Mutating a minibinder against thymidylate synthase

The target is a Flavobacteriaceae protein annotated as thymidylate synthase, and the sequence may cover just one domain of it. The site combines a strand rich in phenylalanine with neighbouring helices and loops.

Target sequence: MIMALQHLTDFCELHLFDRYAILKTFENQLMDSKKVKALQKMFAAHFKASEFVLISDRSHQYQIDLNIYKGPKIPTLKGVAVVSKTPGERDRALQEQSLYDNSFAFFENLDDAVQWAKAFFRY

Starting minibinder, 63 residues: MSRIARVVLRFFEEAEKYGFFSYADALLFVLGNGEFTDEEVEIVTEFLREYDPEEYEKFKKAL

Here is the predicted structure of the unmutated complex.
């Protein structure tokens, strides 16, 4: 059984597992540096010094301020997966990938993203 | 077509099917999803070492 810690904020659901997190941002939000900073505190509390992968579940439509990629980096974050079935979201993810330094992948279903995230920590 | 060539072709088809932005990230996917055996992953890894060493190094760094 996989144990997950759940957080519900005014802008997202966050599900924290041992080595990965699933972030579901709510409809019509703006993901900006303030929200990213709040997320970073939750990641630090849960993962501490452990490396992890972030899965961004984009089942809701929301806006992303691309300046979030210019902020301080999380040294333990090894990669990001984006999950969406919505047309155009792959093109948006490609823009984000160009601004991100580590592993970055796009999937149309969550199970594939989870399997990708687990591959980072097979040891 | 040889077995090695079939494995490498199947890998590139999978990478195209899912629309991966890099071969290193595609290789992480096939490593994790179980559709390639460990031997088949090694075949692709060695192919990347020879023909795309930048992607090989990216894959090894991710592990």
């Amino acid at each position: 059984m996989i144990m997950a810690l759940q957080h519900l904020t005014d802008f997202c659901e966050l599900h924290l597992f041992d080595r990965y997190a699933i972030l579901k941002t709510f409809e019509n939000q703006l993901m900006d540096s303030k929200k990213v900073k709040a997320l970073q505190k939750m990641f630090a509390a849960h993962f501490k010094a452990s490396e992890f992968v972030l899965i961004s579940d984009r089942s809701h439509q929301y806006q992303i301020d691309l300046n979030i990629y210019k902020g301080p980096k999380i040294p333990t974050l090894k990669g990001v997966a984006v999950v969406s079935k919505t047309p155009g979201e792959r093109d948006r993810a490609l823009q984000e990938q160009s601004l991100y330094d580590n592993s970055f992948a796009f999937f149309e279903n969550l199970d594939d993203a989870v399997q990708w995230a687990k591959a980072f920590f097979r040891y | 077509m040889s077995r090695i060539a079939r494995v490498v072709l199947r890998f590139f088809e999978e990478a195209e099917k899912y629309g991966f932005f890099s071969y290193a990230d595609a290789l992480l996917f096939v490593l994790g999803n179980g559709e390639f055996t460990d031997e088949e992953v090694e075949i692709v890894t060695e192919f990347l070492r020879e023909y795309d060493p930048e992607e090989y190094e990216k894959f090894k760094k991710a592990l």

The target's strand runs from Ser103 to Phe107. One helical stretch contributes Arg90, Ala93, Leu94 and Gln97, and another contributes Asp112, Gln115, Trp116, Ala119 and Phe120, followed by Arg122 and Tyr123 at the chain's end. The binder meets them mainly with its second helix and the loop before it.

All structures and binding effects here are predictions, not measurements, and may be mistaken. Each step mutates the running best, initially the starting design, and is compared with it.

1. What does F21W do in the binder's loop, where Phe21 rests against target Arg90, Ala93, Leu94, Gln97, Phe104 and Phe106? Result: The mutation is predicted to stabilize the complex greatly and is carried forward. Trp21 touches the same residues, and binder Leu63 gains contact with target Tyr123. The larger indole ring probably fills the space between helix and strand more completely.

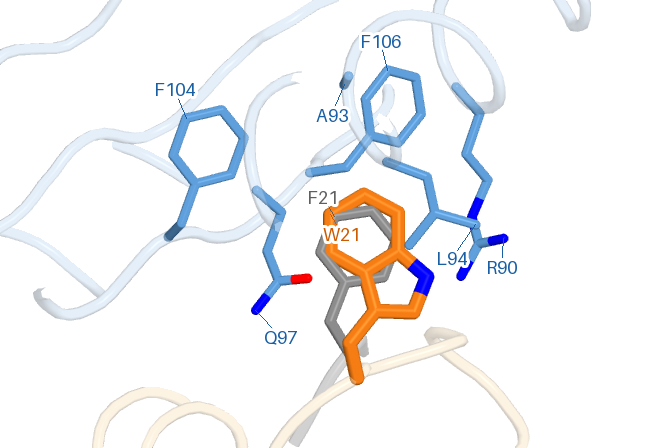
F21W, with the old side chain in gray, the new one in orange, and target Arg90, Ala93, Leu94, Gln97, Phe104 and Phe106 in blue. Here and below, any dashes link polar atoms that lie close in one sampled model; the description keeps to bonds found in a majority of the models.

2. How does D25H fare in the binder's second helix, where Asp25 hydrogen bonds to target Ser103 and the Phe104 backbone, and through its own backbone to Trp116? Result: It scores far below the running best and is dropped. No reliable bound arrangement emerges. A bulkier, mostly uncharged ring may be unable to take aspartate's place beside the strand.

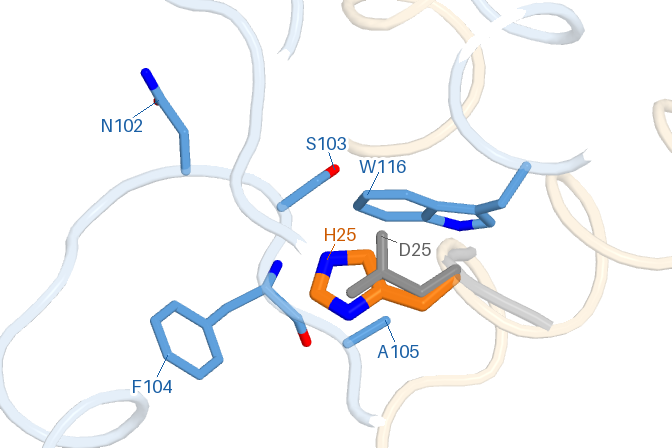
D25H laid onto the earlier pose, near target Ser103, Phe104 and Trp116.

3. What follows from F29D, given that Phe29 in the binder's second helix lies against target Phe107, Asp112 and Trp116? Result: This is predicted to be strongly deleterious, and Phe29 stays. The binder cannot be placed with confidence. Aspartate probably gives up packing with the target's aromatic rings while bringing a negative charge close to Asp112.

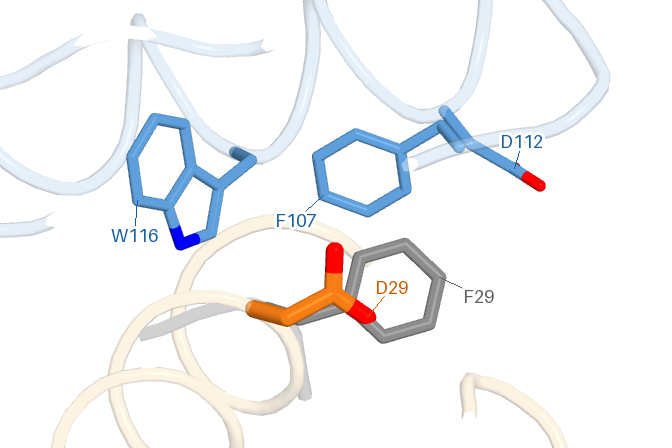
F29D laid onto the earlier pose, with target Phe107, Asp112 and Trp116.

4. What is the effect of F20S, at a binder loop residue that covers target Ala105 and Phe107? Result: The variant ranks far worse and is set aside. Its position on the target is uncertain. Small, polar serine likely leaves this hydrophobic part of the strand uncovered.

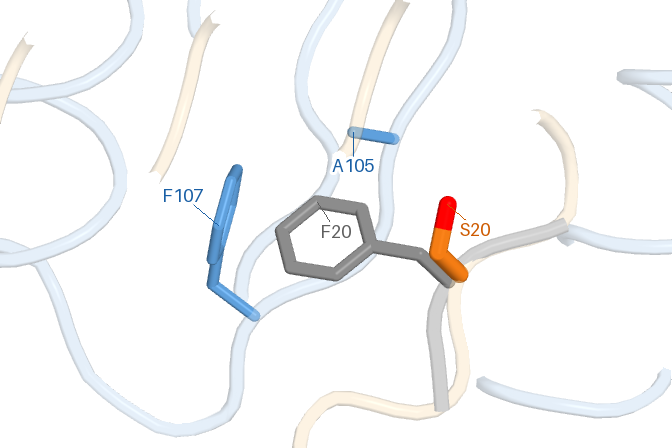
F20S beside target Ala105 and Phe107.

5. What about W21Q/K58N, where binder Trp21 sits in the pocket around target Leu94 and Phe104, and Lys58 of the binder's fourth helix grazes target Asn102 and Ser103? Result: The pair underperforms badly in silico and is not kept. No dependable pose is found. Losing the large ring seems the likelier cause, although the two mutations are not tested separately.

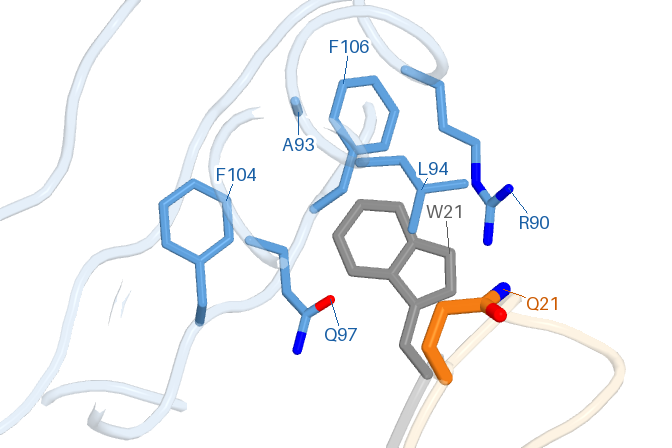
W21Q laid onto the earlier pose, among target Leu94, Gln97, Phe104 and Phe106.

6. What happens when F29Y adds a hydroxyl to the binder ring that meets target Phe107, Asp112 and Trp116? Result: It is predicted to destabilize the complex substantially, so phenylalanine remains. Tyr29 keeps those neighbours and hydrogen bonds to Asp112, while binder Leu31 and Asp38 gain packing with target Ala119 and Tyr123, respectively. These contacts do not explain the outcome; one possibility is that stripping water from the hydroxyl costs more than its new bond repays.

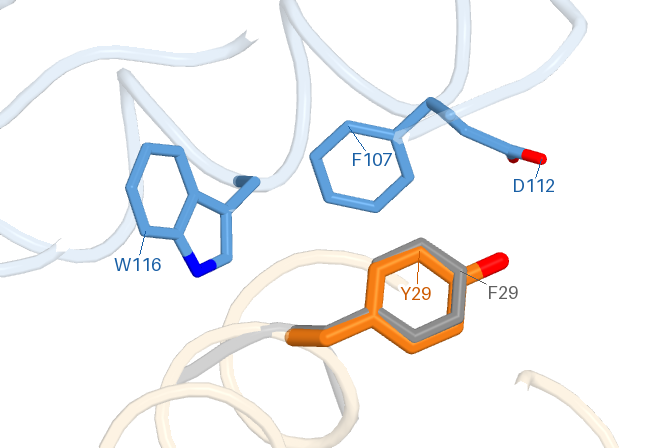
F29Y with target Phe107, Asp112 and Trp116.

7. How does L28F/L63Y compare, when Leu28 in the binder's second helix touches target Ala119 and Phe120, and the binder's terminal Leu63 touches target Phe120 and Tyr123? Result: It scores far below the running best, and both leucines stay. The model gives no trustworthy placement. Larger rings may crowd the surface around Phe120, but either mutation could be responsible.

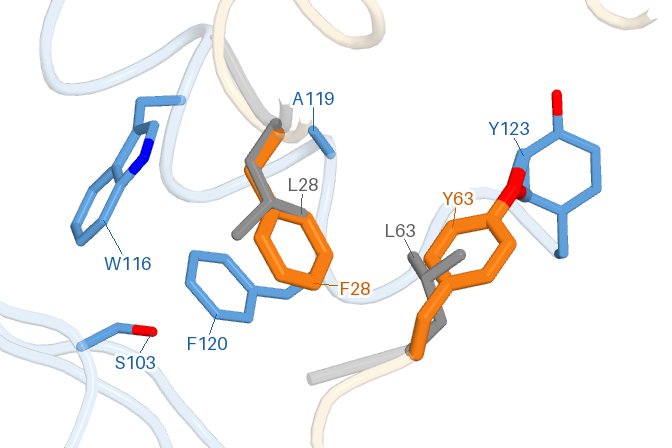
L28F/L63Y near target Trp116, Ala119, Phe120 and Tyr123.

8. What does Y18W/F29W do, where Tyr18 of the binder's first helix brushes target Asp112 and binder Phe29 contacts target Phe107, Asp112 and Trp116? Result: The pair ranks far worse and is discarded. Trp18 now meets target Pro75, and Trp29 meets target Ala44 and Ile74, away from the original patch. Contacts with target Ala119 and Tyr123 are lost. The shift suggests that the original arrangement cannot accommodate one or both tryptophans.

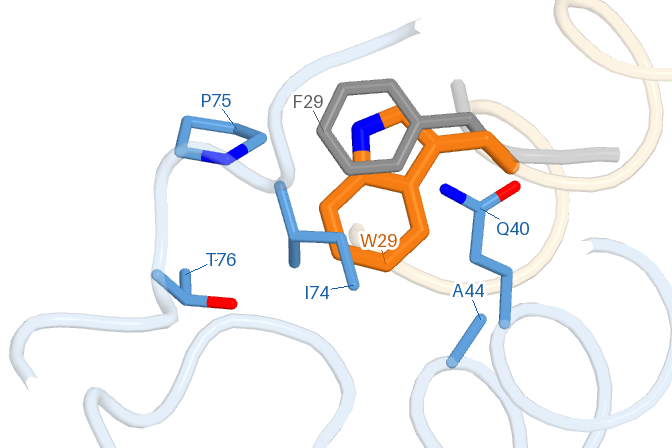
F29W with the old binder laid onto the new pose, near target Ala44, Ile74 and Pro75.

9. What comes of W21I, which puts a branched aliphatic side chain where binder Trp21 nestles among target Ala93, Leu94, Phe104 and their neighbours? Result: The mutation is predicted to be highly deleterious, and Trp21 is retained. The bound geometry becomes uncertain. Isoleucine probably lacks the reach and broad, flat surface that suit this pocket.

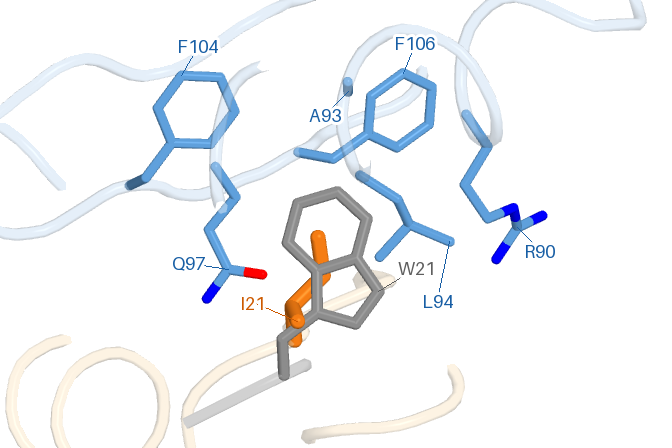
W21I among target Ala93, Leu94, Phe104 and Phe106.

10. How does F20Y/D38N fare, given that binder Phe20 covers target Ala105 and Phe107, while Asp38 in the binder's third helix forms a salt bridge with target Arg122 and a hydrogen bond with Tyr123? Result: It underperforms by a wide margin in silico and is left behind. No convincing pose appears. Both changes are chemically modest, yet a hydroxyl on a hydrophobic patch or the loss of a charge pair could each be costly.

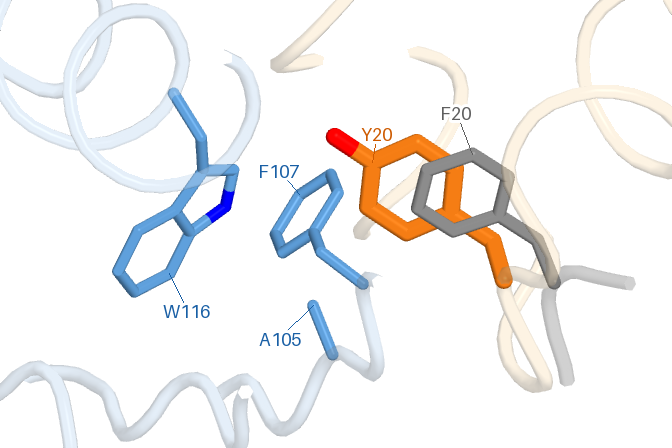
F20Y beside target Ala105, Phe107 and Trp116.

11. What about G19K/L31I, where the backbone of Gly19 in the binder's loop hydrogen bonds to target Arg90, and Leu31 in its second helix leans on target Arg122 and Tyr123? Result: The pair is predicted to be beneficial, and both mutations join the running best. Lys19 keeps the backbone bond and also lies along Arg90. Ile31 adds contact with target Ala119 and a backbone hydrogen bond to Arg122. In this model, binder Trp21 loses touch with Arg90 and binder Asp38 loses its bond to Tyr123. The added packing may outweigh those losses, though neither mutation can be credited alone.

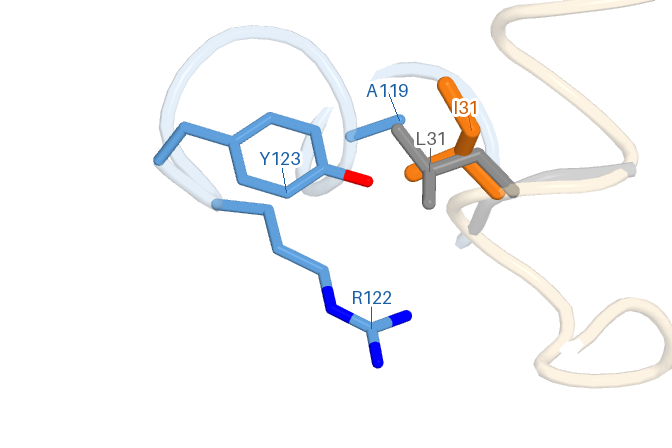
L31I with target Ala119, Arg122 and Tyr123.

12. What is the effect of S22E/N33K, when Ser22 in the binder's loop has no consistent partner and Asn33 in its second helix only skims target Gln115? Result: The variant scores above the running best and replaces it. Glu22 lightly touches target Gln97, Lys33 stays at the fringe of Gln115, and binder Asp25 shifts its packing from target Ser103 to Ala105. Such small contact changes do not clearly explain the gain.

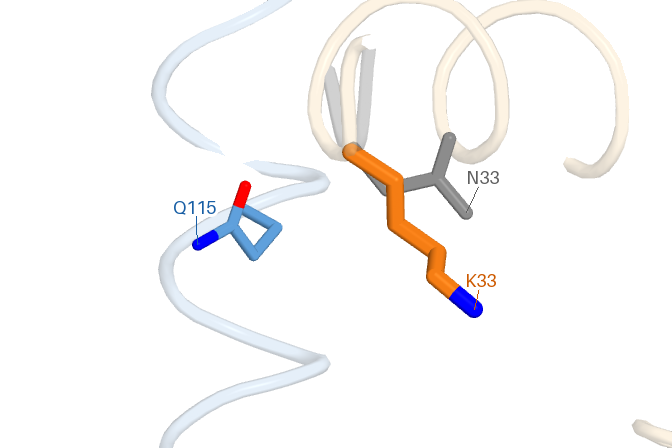
N33K next to target Gln115.

13. What follows from Y18K/D25N, where binder Tyr18 grazes target Arg90 and Asp112, and binder Asp25 sits against target Ala105 and Trp116, with a backbone hydrogen bond to the latter? Result: Together they are predicted to destabilize the complex severely, and neither is kept. The binder has no well-defined placement. Asparagine preserves aspartate's size, so the charge may matter, but removing the tyrosine ring could equally be the cause.

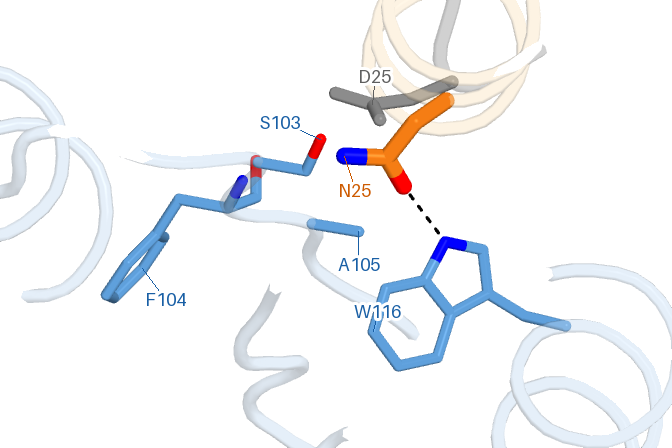
D25N near target Ser103, Phe104, Ala105 and Trp116.

14. How does W21L/D38G compare, with binder Trp21 touching target Arg90, Ala93, Leu94, Gln97, Phe104 and Phe106, and binder Asp38 now just reaching target Tyr123? Result: It ranks far worse, leaving the running best unchanged. Leu21 contacts only Leu94 and Gln97, and Gly38 has no lasting partner. Binder Lys19 loses its backbone bond to Arg90, while binder Asp25 moves from target Ala105 back to Ser103 and the Phe104 backbone. An underfilled pocket would fit the other results at position 21, though glycine may also weaken the binder's third helix.

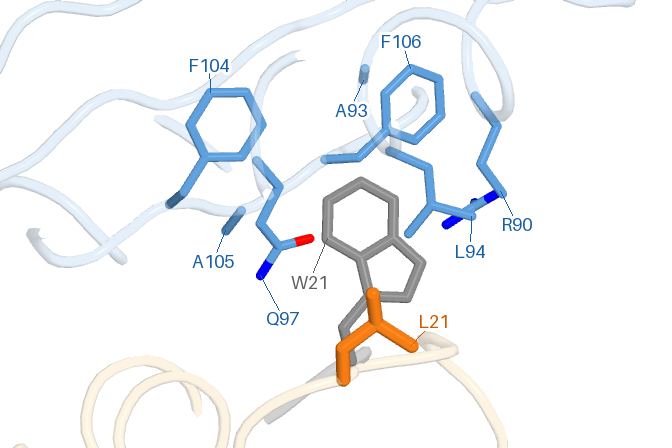
W21L among target Arg90, Leu94, Gln97, Phe104 and Phe106.

15. What does K19L/I31T do, given that binder Lys19 lies against target Arg90 and bonds to it through the backbone, despite their like charges, and binder Ile31 contacts target Ala119 and Arg122? Result: The pair scores far below the running best and is dropped. No reliable pose is obtained. Any relief of charge repulsion is apparently outweighed, perhaps because threonine offers less hydrophobic surface or because leucine suits the loop poorly.

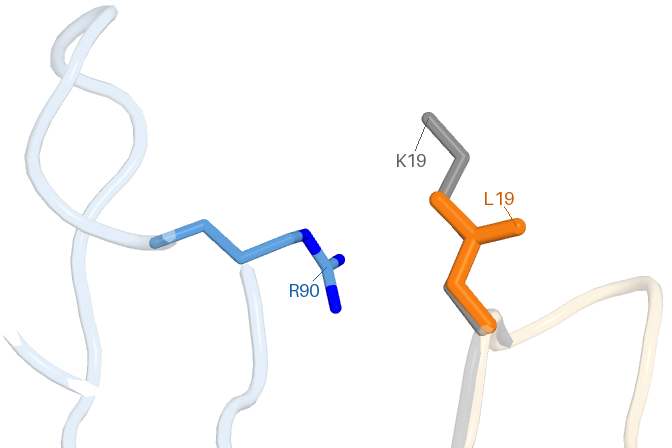
K19L laid onto the earlier pose, beside target Arg90.

16. What happens with Y18N, at the binder tyrosine that lightly touches target Arg90 and Asp112? Result: The mutation is predicted to be strongly deleterious, so Tyr18 stays. The complex can no longer be modelled with confidence. Tyrosine's faint target contacts do not account for this; it may instead support the binder's own fold and the adjoining loop.

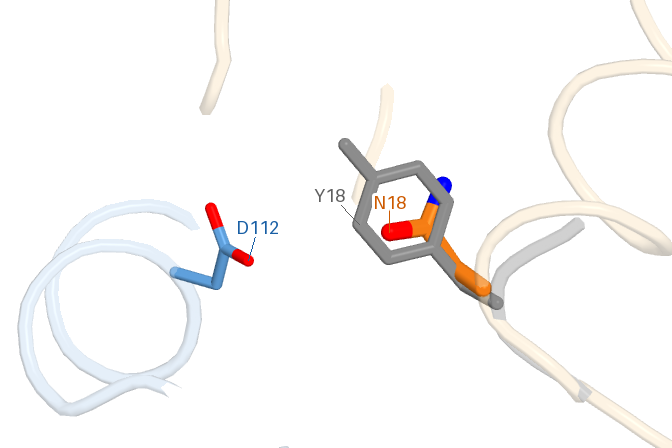
Y18N laid onto the earlier pose, near target Asp112.

17. How does D25I fare, where binder Asp25 rests against target Ala105 and Trp116 and bonds to Trp116 through its backbone? Result: It underperforms heavily in silico and is not adopted. Its binding mode is unresolved. Taken with the histidine and asparagine variants, this suggests that a small, negatively charged side chain suits the position, even with hydrophobic neighbours.

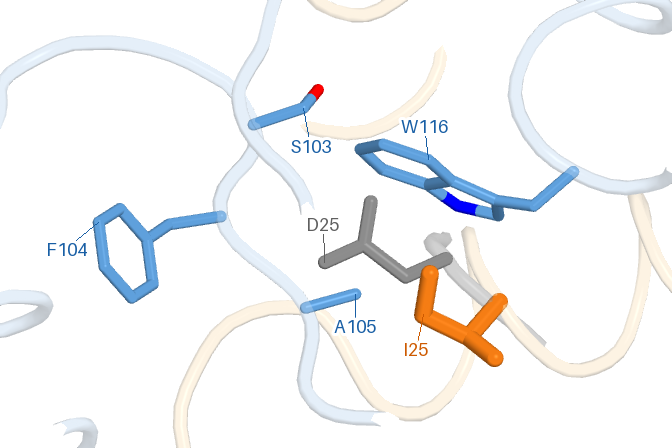
D25I laid onto the earlier pose, with target Ser103, Phe104, Ala105 and Trp116.

The best design overall comes from step 12 and carries G19K/F21W/S22E/L31I/N33K. It ranks far better than the starting design, and its interface is predicted with confidence.

Final sequence: MSRIARVVLRFFEEAEKYKFWEYADALLFVIGKGEFTDEEVEIVTEFLREYDPEEYEKFKKAL

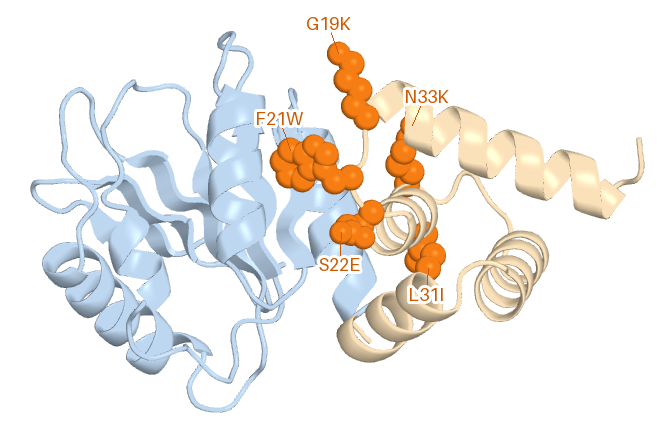
The whole final complex, with the target in pale blue, the binder in pale orange and the side chains that differ from the start as orange spheres.

What does this target want from a binder? The predictions favor a large aromatic side chain at binder position 21, in the pocket formed by target Arg90, Ala93, Leu94, Gln97, Phe104 and Phe106, with tryptophan the best of those tried. They favor phenylalanine at binder position 20, against target Phe107, and at position 29, against target Phe107, Asp112 and Trp116. Aspartate is preferred at binder position 25, beside the strand, and binder Tyr18 is worth keeping despite its slight contact.

Around target Ala119, Phe120 and Arg122, the favored design uses medium-sized aliphatic side chains, binder Leu28 and Ile31. It also carries Lys19, whose backbone bonds to target Arg90, and Glu22 and Lys33 at the rim. All of these preferences rest on paired mutations and are less certain.

The predictions disfavor smaller side chains at binder position 21, serine at 20, asparagine at 18, histidine or isoleucine at 25, and aspartate or even tyrosine at 29. Extra bulk is no general remedy: outside position 21, every variant that introduces or enlarges an aromatic side chain ranks far worse, even when the model shows a new hydrogen bond.